# A helical minibinder against a PadR family regulator

The surface that this binder covers is mostly helical, with leucines and aromatic rings lying among charged side chains. It belongs to a PadR family transcriptional regulator from Thermotogaceae, and the sequence shown may be one domain of that protein. The binder has 64 residues, arranged as two helices joined by a loop.

Target sequence: MRHCHGHGMGRGGHFLEALVLLLIAEEPAHGYEIAKKLSELGVGFEGVGPMGNLYRLLARLEAEGLVQSEWDVLGGGPARRMYRITEDGKQRLSFLADRLRFQKNLLEEFFKRYEQLFGQGRE

Starting binder: SMTPAERVRAYIEELVRLFDRAEALIAELGRVPDPGGRRARRIVREARRTLRRIDEVFDLLAAQ

The two are predicted to dock like this:
Amino acid sequence: MRHCHGHGMGRGGHFLEALVLLLIAEEPAHGYEIAKKLSELGVGFEGVGPMGNLYRLLARLEAEGLVQSEWDVLGGGPARRMYRITEDGKQRLSFLADRLRFQKNLLEEFFKRYEQLFGQGRE
Amino acid sequence: SMTPAERVRAYIEELVRLFDRAEALIAELGRVPDPGGRRARRIVREARRTLRRIDEVFDLLAAQ
Repeated sequence: MRHCHGHGMGRGGHFLEALVLLLIAEEPAHGYEIAKKLSELGVGFEGVGPMGNLYRLLARLEAEGLVQSEWDVLGGGPARRMYRITEDGKQRLSFLADRLRFQKNLLEEFFKRYEQLFGQGRE
Repeated sequence: SMTPAERVRAYIEELVRLFDRAEALIAELGRVPDPGGRRARRIVREARRTLRRIDEVFDLLAAQ
């Protein structure tokens, strides 16, 4: 049985993770700034809890050591968490890009060999 | 017209759909009774087109 939520978390979640890591790697950011940039990019955290889903992802990335947060009390407003990417996070982002290219190459090789095995002489 | 940020998002969403499509084509191919038949060849052509678009989107993202 296919469950889109499982596939989305497995594959769609990897792309979202890569995008969030990329945004943080470009510059340290508060969670609300990341959400704003994602919204400007049109990336769907649709519905009543888009910030909750983002903060859940950020918590997971921090638990894995891919980002770290610290309090930002400058500006006189409420303290907010500032996220910055770690060296492990930069490595994860590079690994994700390499993995996606490898996955594409593997799919291409499968279809190439399938065509060679079954399509030869049947033009 | 689209901003650069909007283009990046659109490309990433397209990549998700393209990879899902390629994997779906493998599954469809496994259900074809004649692996050298007309339907199988159509699936393979569509898959090669899908993979070519993936390469193209990777290049477009790199240009951002």

Every structure here is computed rather than measured, as is every gain, loss or unchanged result. Each variant is made from, and compared with, the best design so far, called the parent. All replacements are in the binder.

## The first helix and the connecting loop

The starting parent cannot be placed reliably on the target, so what its residues touch is unknown. Its L29 lies in the first helix and D34 in the loop. Would L29->S + D34->T be a gain or a loss for binding?

A predicted loss. The variant has no dependable placement either. Serine gives up nonpolar surface and is less suited to a helix, while threonine removes a charge from the loop, and either could be responsible.

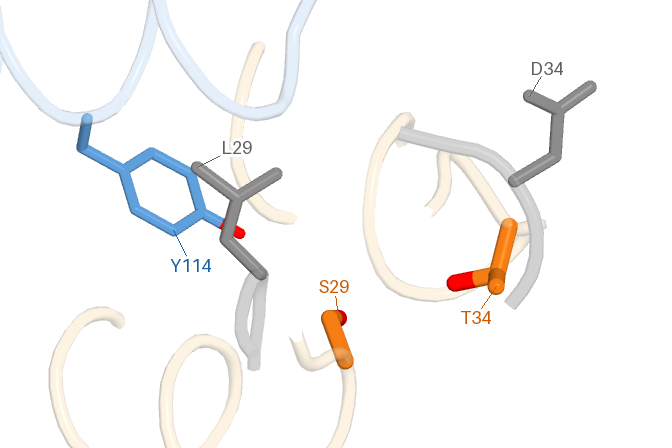
L29->S + D34->T near target Y114, with old side chains gray, new ones orange and target residues blue, as in all the close-ups. Only one of the repeated predictions is pictured each time, with dashes for its possible hydrogen bonds; the text counts only contacts that most of the models share.

Binder F19 is an aromatic residue midway along the first helix. What does F19->L do to binding?

It is predicted to weaken binding. There are no trustworthy contacts to compare, but since leucine is also hydrophobic, the size or flat shape of the ring may matter here.

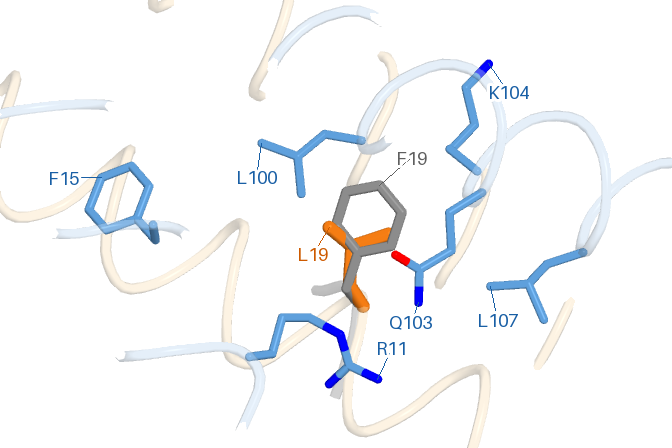
F19->L with target R11, F15, L100, Q103, K104 and L107.

Farther along the same helix is L25. Is binding worse or better with L25->I?

Worse, by the calculation, and the binder's position remains uncertain. Isoleucine matches leucine in size but branches closer to the backbone, which could disturb the helix or its packing.

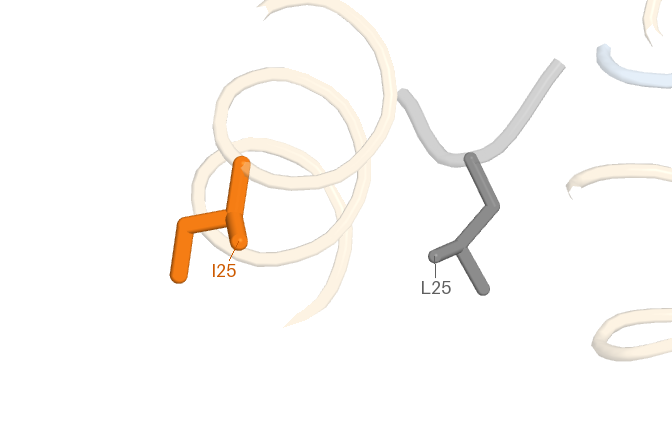
L25->I, with no target residue near enough to be drawn.

## Both helices and the turn between them

A40 and R41 sit near the start of the binder's second helix. Does A40->F + R41->E make a better binder, a worse binder or an equivalent one?

A worse binder, as modelled. The pair adds a bulky ring and reverses a charge, and no reliable structure shows which is the trouble.

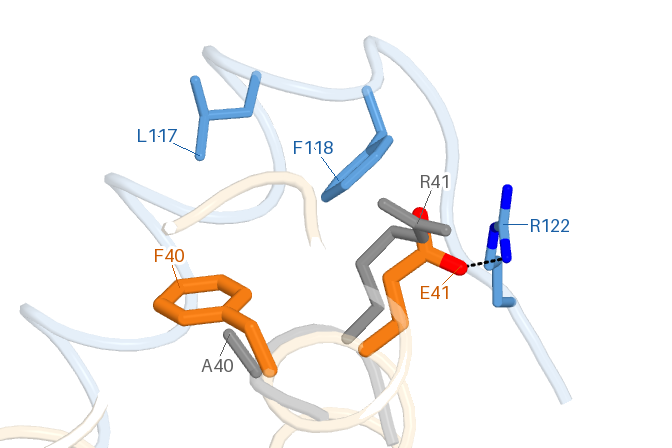
A40->F + R41->E with target L117, F118 and R122.

L15->V + A40->I shortens a side chain in the first helix and enlarges one in the second. Suppose this variant is claimed to bind better than the parent: agree or disagree?

Disagree; it is expected to bind worse. Contacts offer no explanation. Both new residues branch next to the backbone and favor helices less than those they replace, which is one possible cost.

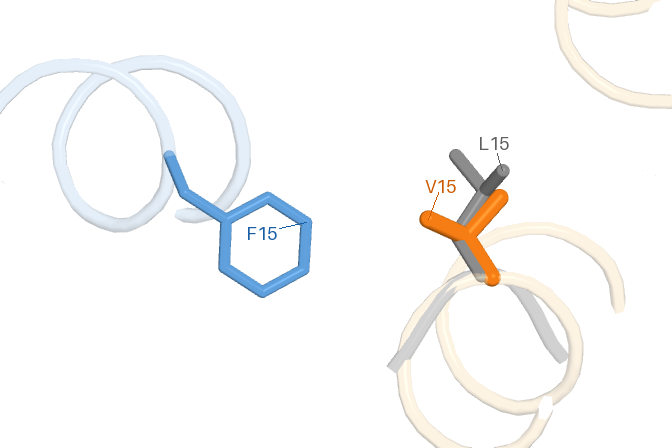
The L15->V replacement beside target F15.

D20 and L29 both belong to the binder's first helix. Would D20->Q + L29->Y, which removes a charge and adds a ring, be a gain or a loss?

A computed loss, again without a settled position on the target. Both variants that replace binder L29 fare worse, suggesting that leucine suits the site, but each carries a second replacement that could be to blame.

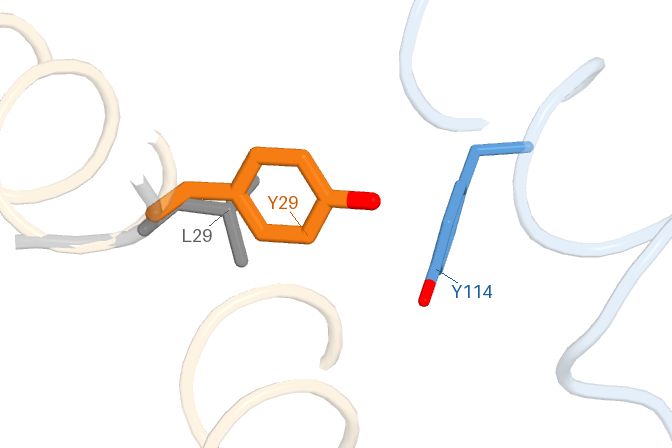
The L29->Y replacement beside target Y114.

F19->Q exchanges the ring in the middle of the first helix for a polar amide. What does it do to binding?

It weakens predicted binding, and the contacts remain unknown. With leucine and glutamine both falling short, the likely preference at binder position 19 is for a large aromatic side chain.

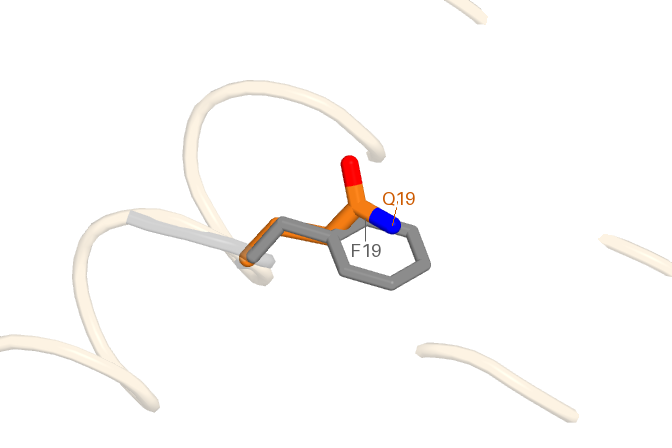
F19->Q, with no target residue within drawing range.

V44 is a small hydrophobic residue in the binder's second helix. Is binding worse or better with V44->D?

Worse, the prediction says. The variant cannot be placed with confidence, but if this position needs to be buried, the charge on aspartate would make that costly.

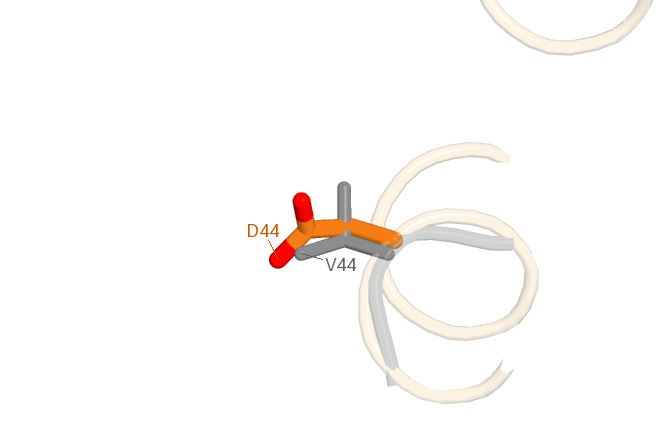
V44->D, with no target residue close enough to appear.

G37 lies in the binder's loop. Is the G37->N variant a better binder, a worse binder or an equivalent one?

A worse binder in the calculation, with no dependable contacts to say why. Glycine allows backbone angles that are difficult for most residues, and the turn may rely on that freedom. The starting design is still the parent.

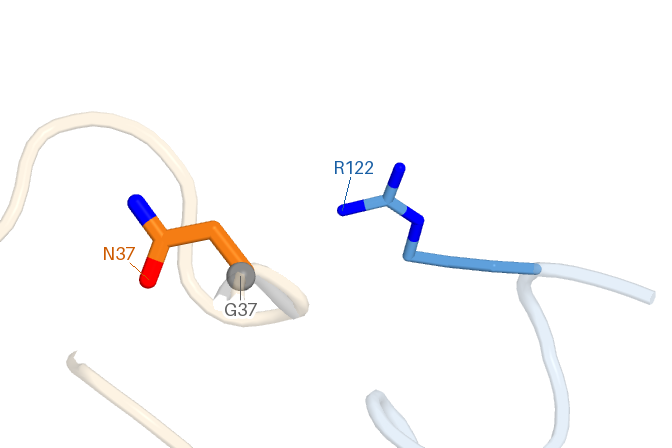
G37->N with target R122.

## The target's C-terminal helical face

I26->K replaces a branched hydrophobic residue in the first helix, whose contacts are unknown, with a long, positively charged one. The claim is that this variant binds better than the parent: agree or disagree?

Agree, it is predicted to bind better, and it becomes the parent. The binder now takes a well-defined position, with K26 lying against target F110 and F111. Lysine's hydrocarbon stem can rest on aromatic rings while its charged tip stays in water or approaches a ring face. That may explain the gain, as may lysine's greater preference for helices.

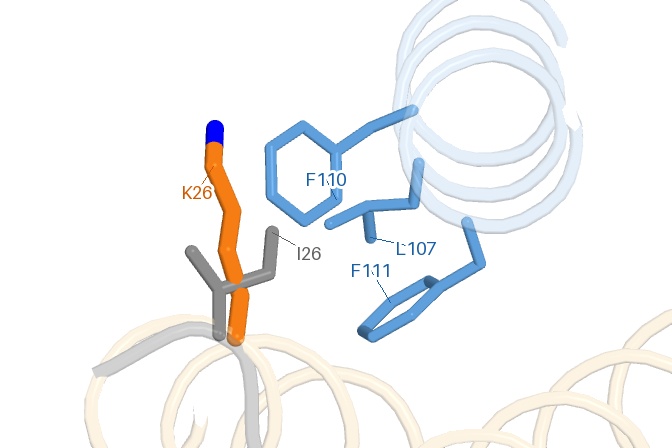
I26->K with target L107, F110 and F111.

Near the end of the second helix, binder F58 touches target L100, R101 and K104. Would F58->L be a gain or a loss?

A predicted gain, carried forward together with K26. L58 keeps target L100 and R101 but lets go of K104. Binder D55 and D59 now form salt bridges with target R101, and binder V16 reaches target V43, while binder E23 loses touch with target L107. The smaller side chain plausibly lets the helix settle so that its acidic residues can meet the arginine.

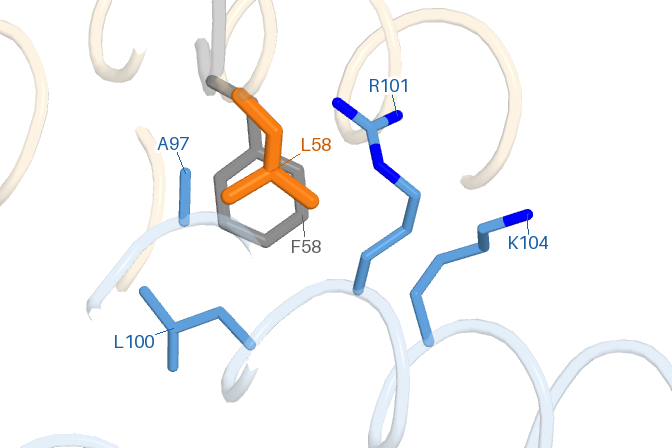
F58->L with target A97, L100, R101 and K104.

## The leucine-rich patch and its rim

In the first helix, binder I12 rests against target L19 and L22. What does I12->L do to binding?

Nothing notable; computed binding holds steady, and the parent is kept. L12 retains both partners and also reaches target L96. Rearranging the same amount of hydrocarbon apparently changes too little to matter, even with an added contact.

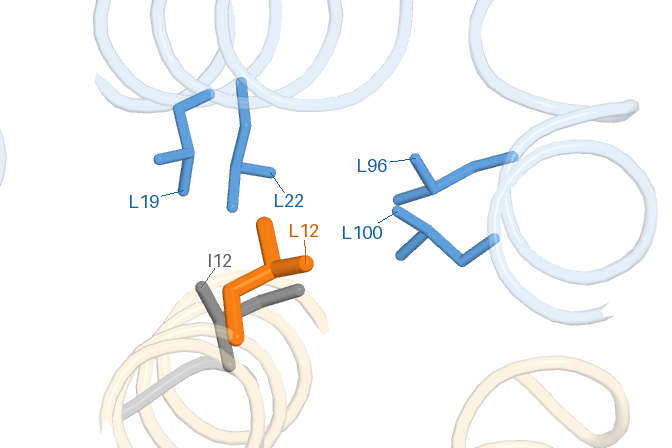
I12->L with target L19, L22, L96 and L100.

Binder L58 sits against target L100 and R101. Is binding worse or better with L58->D?

Far worse, as predicted, so leucine stays. The variant no longer has a reliable position on the target. Aspartate might seem a natural partner for target R101, but it would also put a charge beside target L100. This site probably needs a nonpolar side chain, which both phenylalanine and leucine supply, with leucine the closer fit.

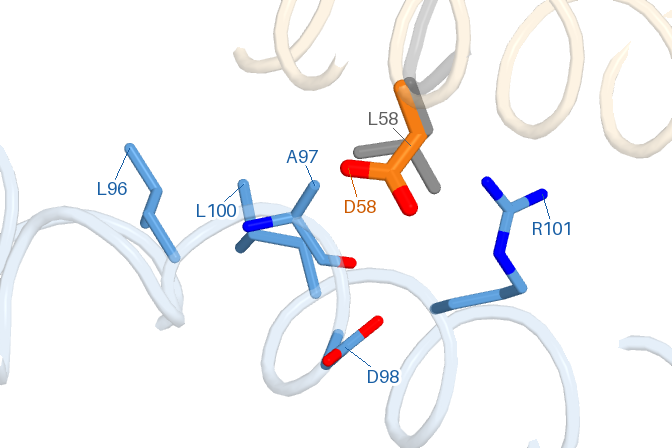
L58->D with target L96, A97, D98, L100 and R101.

Binder V16, in the first helix, touches target F15 and V43. Does V16->F give a better binder, a worse binder or an equivalent one?

An equivalent one by computed estimate, and the parent is unchanged. F16 keeps target F15 but loses V43. Elsewhere, binder I12 gains target L96 and binder E13 parts from target L41. The ring seems to redistribute contacts without improving the overall fit.

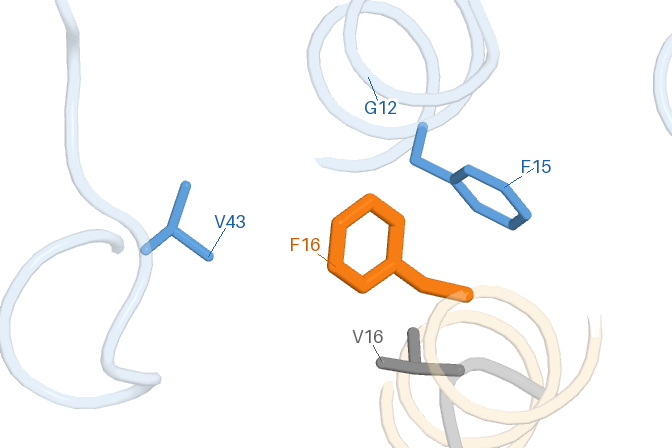
V16->F with target G12, F15 and V43.

Binder E13, in the first helix, lies against target L41, while binder R41, in the second, is near the like charge of target R122. Suppose E13->F + R41->E is said to bind better than the parent: agree or disagree?

Disagree; predicted binding is about equal, and neither replacement is kept. F13 touches target L41 and V43, whereas E41 only grazes target R122. Binder A5, I12 and L61 gain contact with target E26, L96 and A97 respectively, and binder V16 loses target V43. These seemingly useful changes do not explain the flat result. The two replacements may each do little, or they may offset one another.

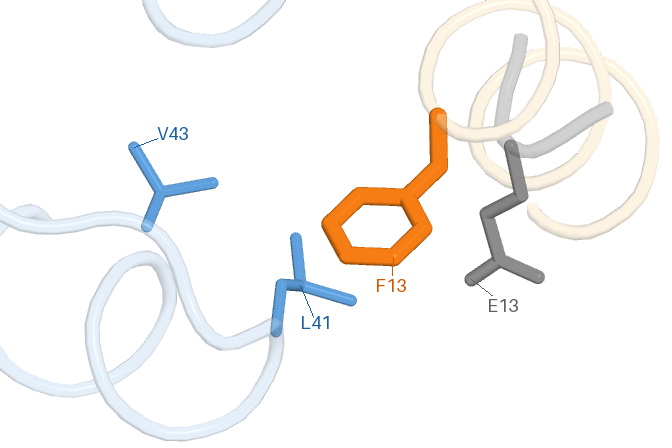
The E13->F replacement with target L41 and V43.

In the parent, I12 touches target L19 and L22, and its neighbor E13 touches target L41. Would I12->W + E13->L be a gain or a loss?

A large predicted gain, and both replacements are kept. W12 spreads across target F15, A18, L22, L96, A97 and L100. It gives up target L19, which L13 now covers along with target L41. Binder A5 gains target E26, binder V16 loses target V43, and binder R41 is no longer close to the positive charge of target R122.

The broad tryptophan ring probably fills a hydrophobic space between target helices that isoleucine and leucine only partly occupy, while L13 offers a nonpolar partner to the leucines beside it. Neither replacement is tested alone, so the credit belongs to the pair.

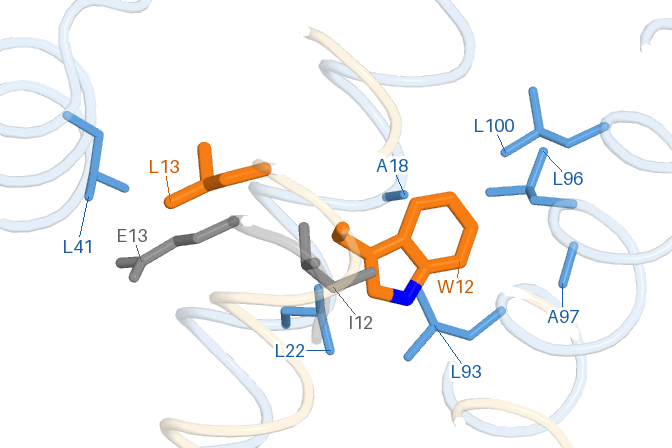
I12->W + E13->L with target A18, L22, L41, L93, L96, A97 and L100.

## The whole interface

The best design overall carries I12->W + E13->L + I26->K + F58->L. It is predicted to bind far better than the starting design, and its interface is modelled with confidence.

Final binder: SMTPAERVRAYWLELVRLFDRAEALKAELGRVPDPGGRRARRIVREARRTLRRIDEVLDLLAAQ

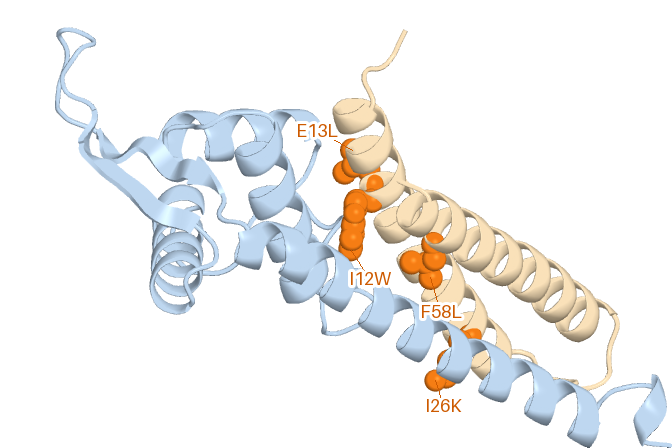
The final complex, with the target pale blue, the binder pale orange and the side chains that differ from the start shown as orange spheres.

The predictions favor a long hydrophobic face on the binder's first helix. At the leucine-rich patch, they favor a large aromatic residue at position 12 paired with leucine at 13. Binder V8, L15 and V16 extend this face over target L22 and F15, and a ring at position 16 brings no computed benefit. Binder F19 touches target M9, F15, L100, Q103, K104 and L107 in the final model, a broad reach consistent with the preference for phenylalanine over leucine or glutamine.

At the target's aromatic cluster of F110, F111, Y114 and F118, lysine is favored over isoleucine at binder position 26. The nonpolar binder residues L29, P35, V44, A47 and L51 also cover these rings, and the backbone of P35 forms a hydrogen bond with target Y114. At binder position 58, a medium-sized aliphatic side chain suits target A97, L100 and R101. Complementary charges line the edges: binder R9 pairs with target E26, binder R48 with target E115, binder D55 with target R101 and K104, and binder D59 with target R101.

The predictions argue against aspartate at the binder's nonpolar positions 44 and 58, against giving up the ring at 19, and against isoleucine at 25 or asparagine at 37. Changes at 15, 29 and 40 deserve caution, although they fare worse only in pairs. Overall, the favored binder meets this target's hydrophobic surface with side chains of fitting size and keeps its salt bridges along the rim.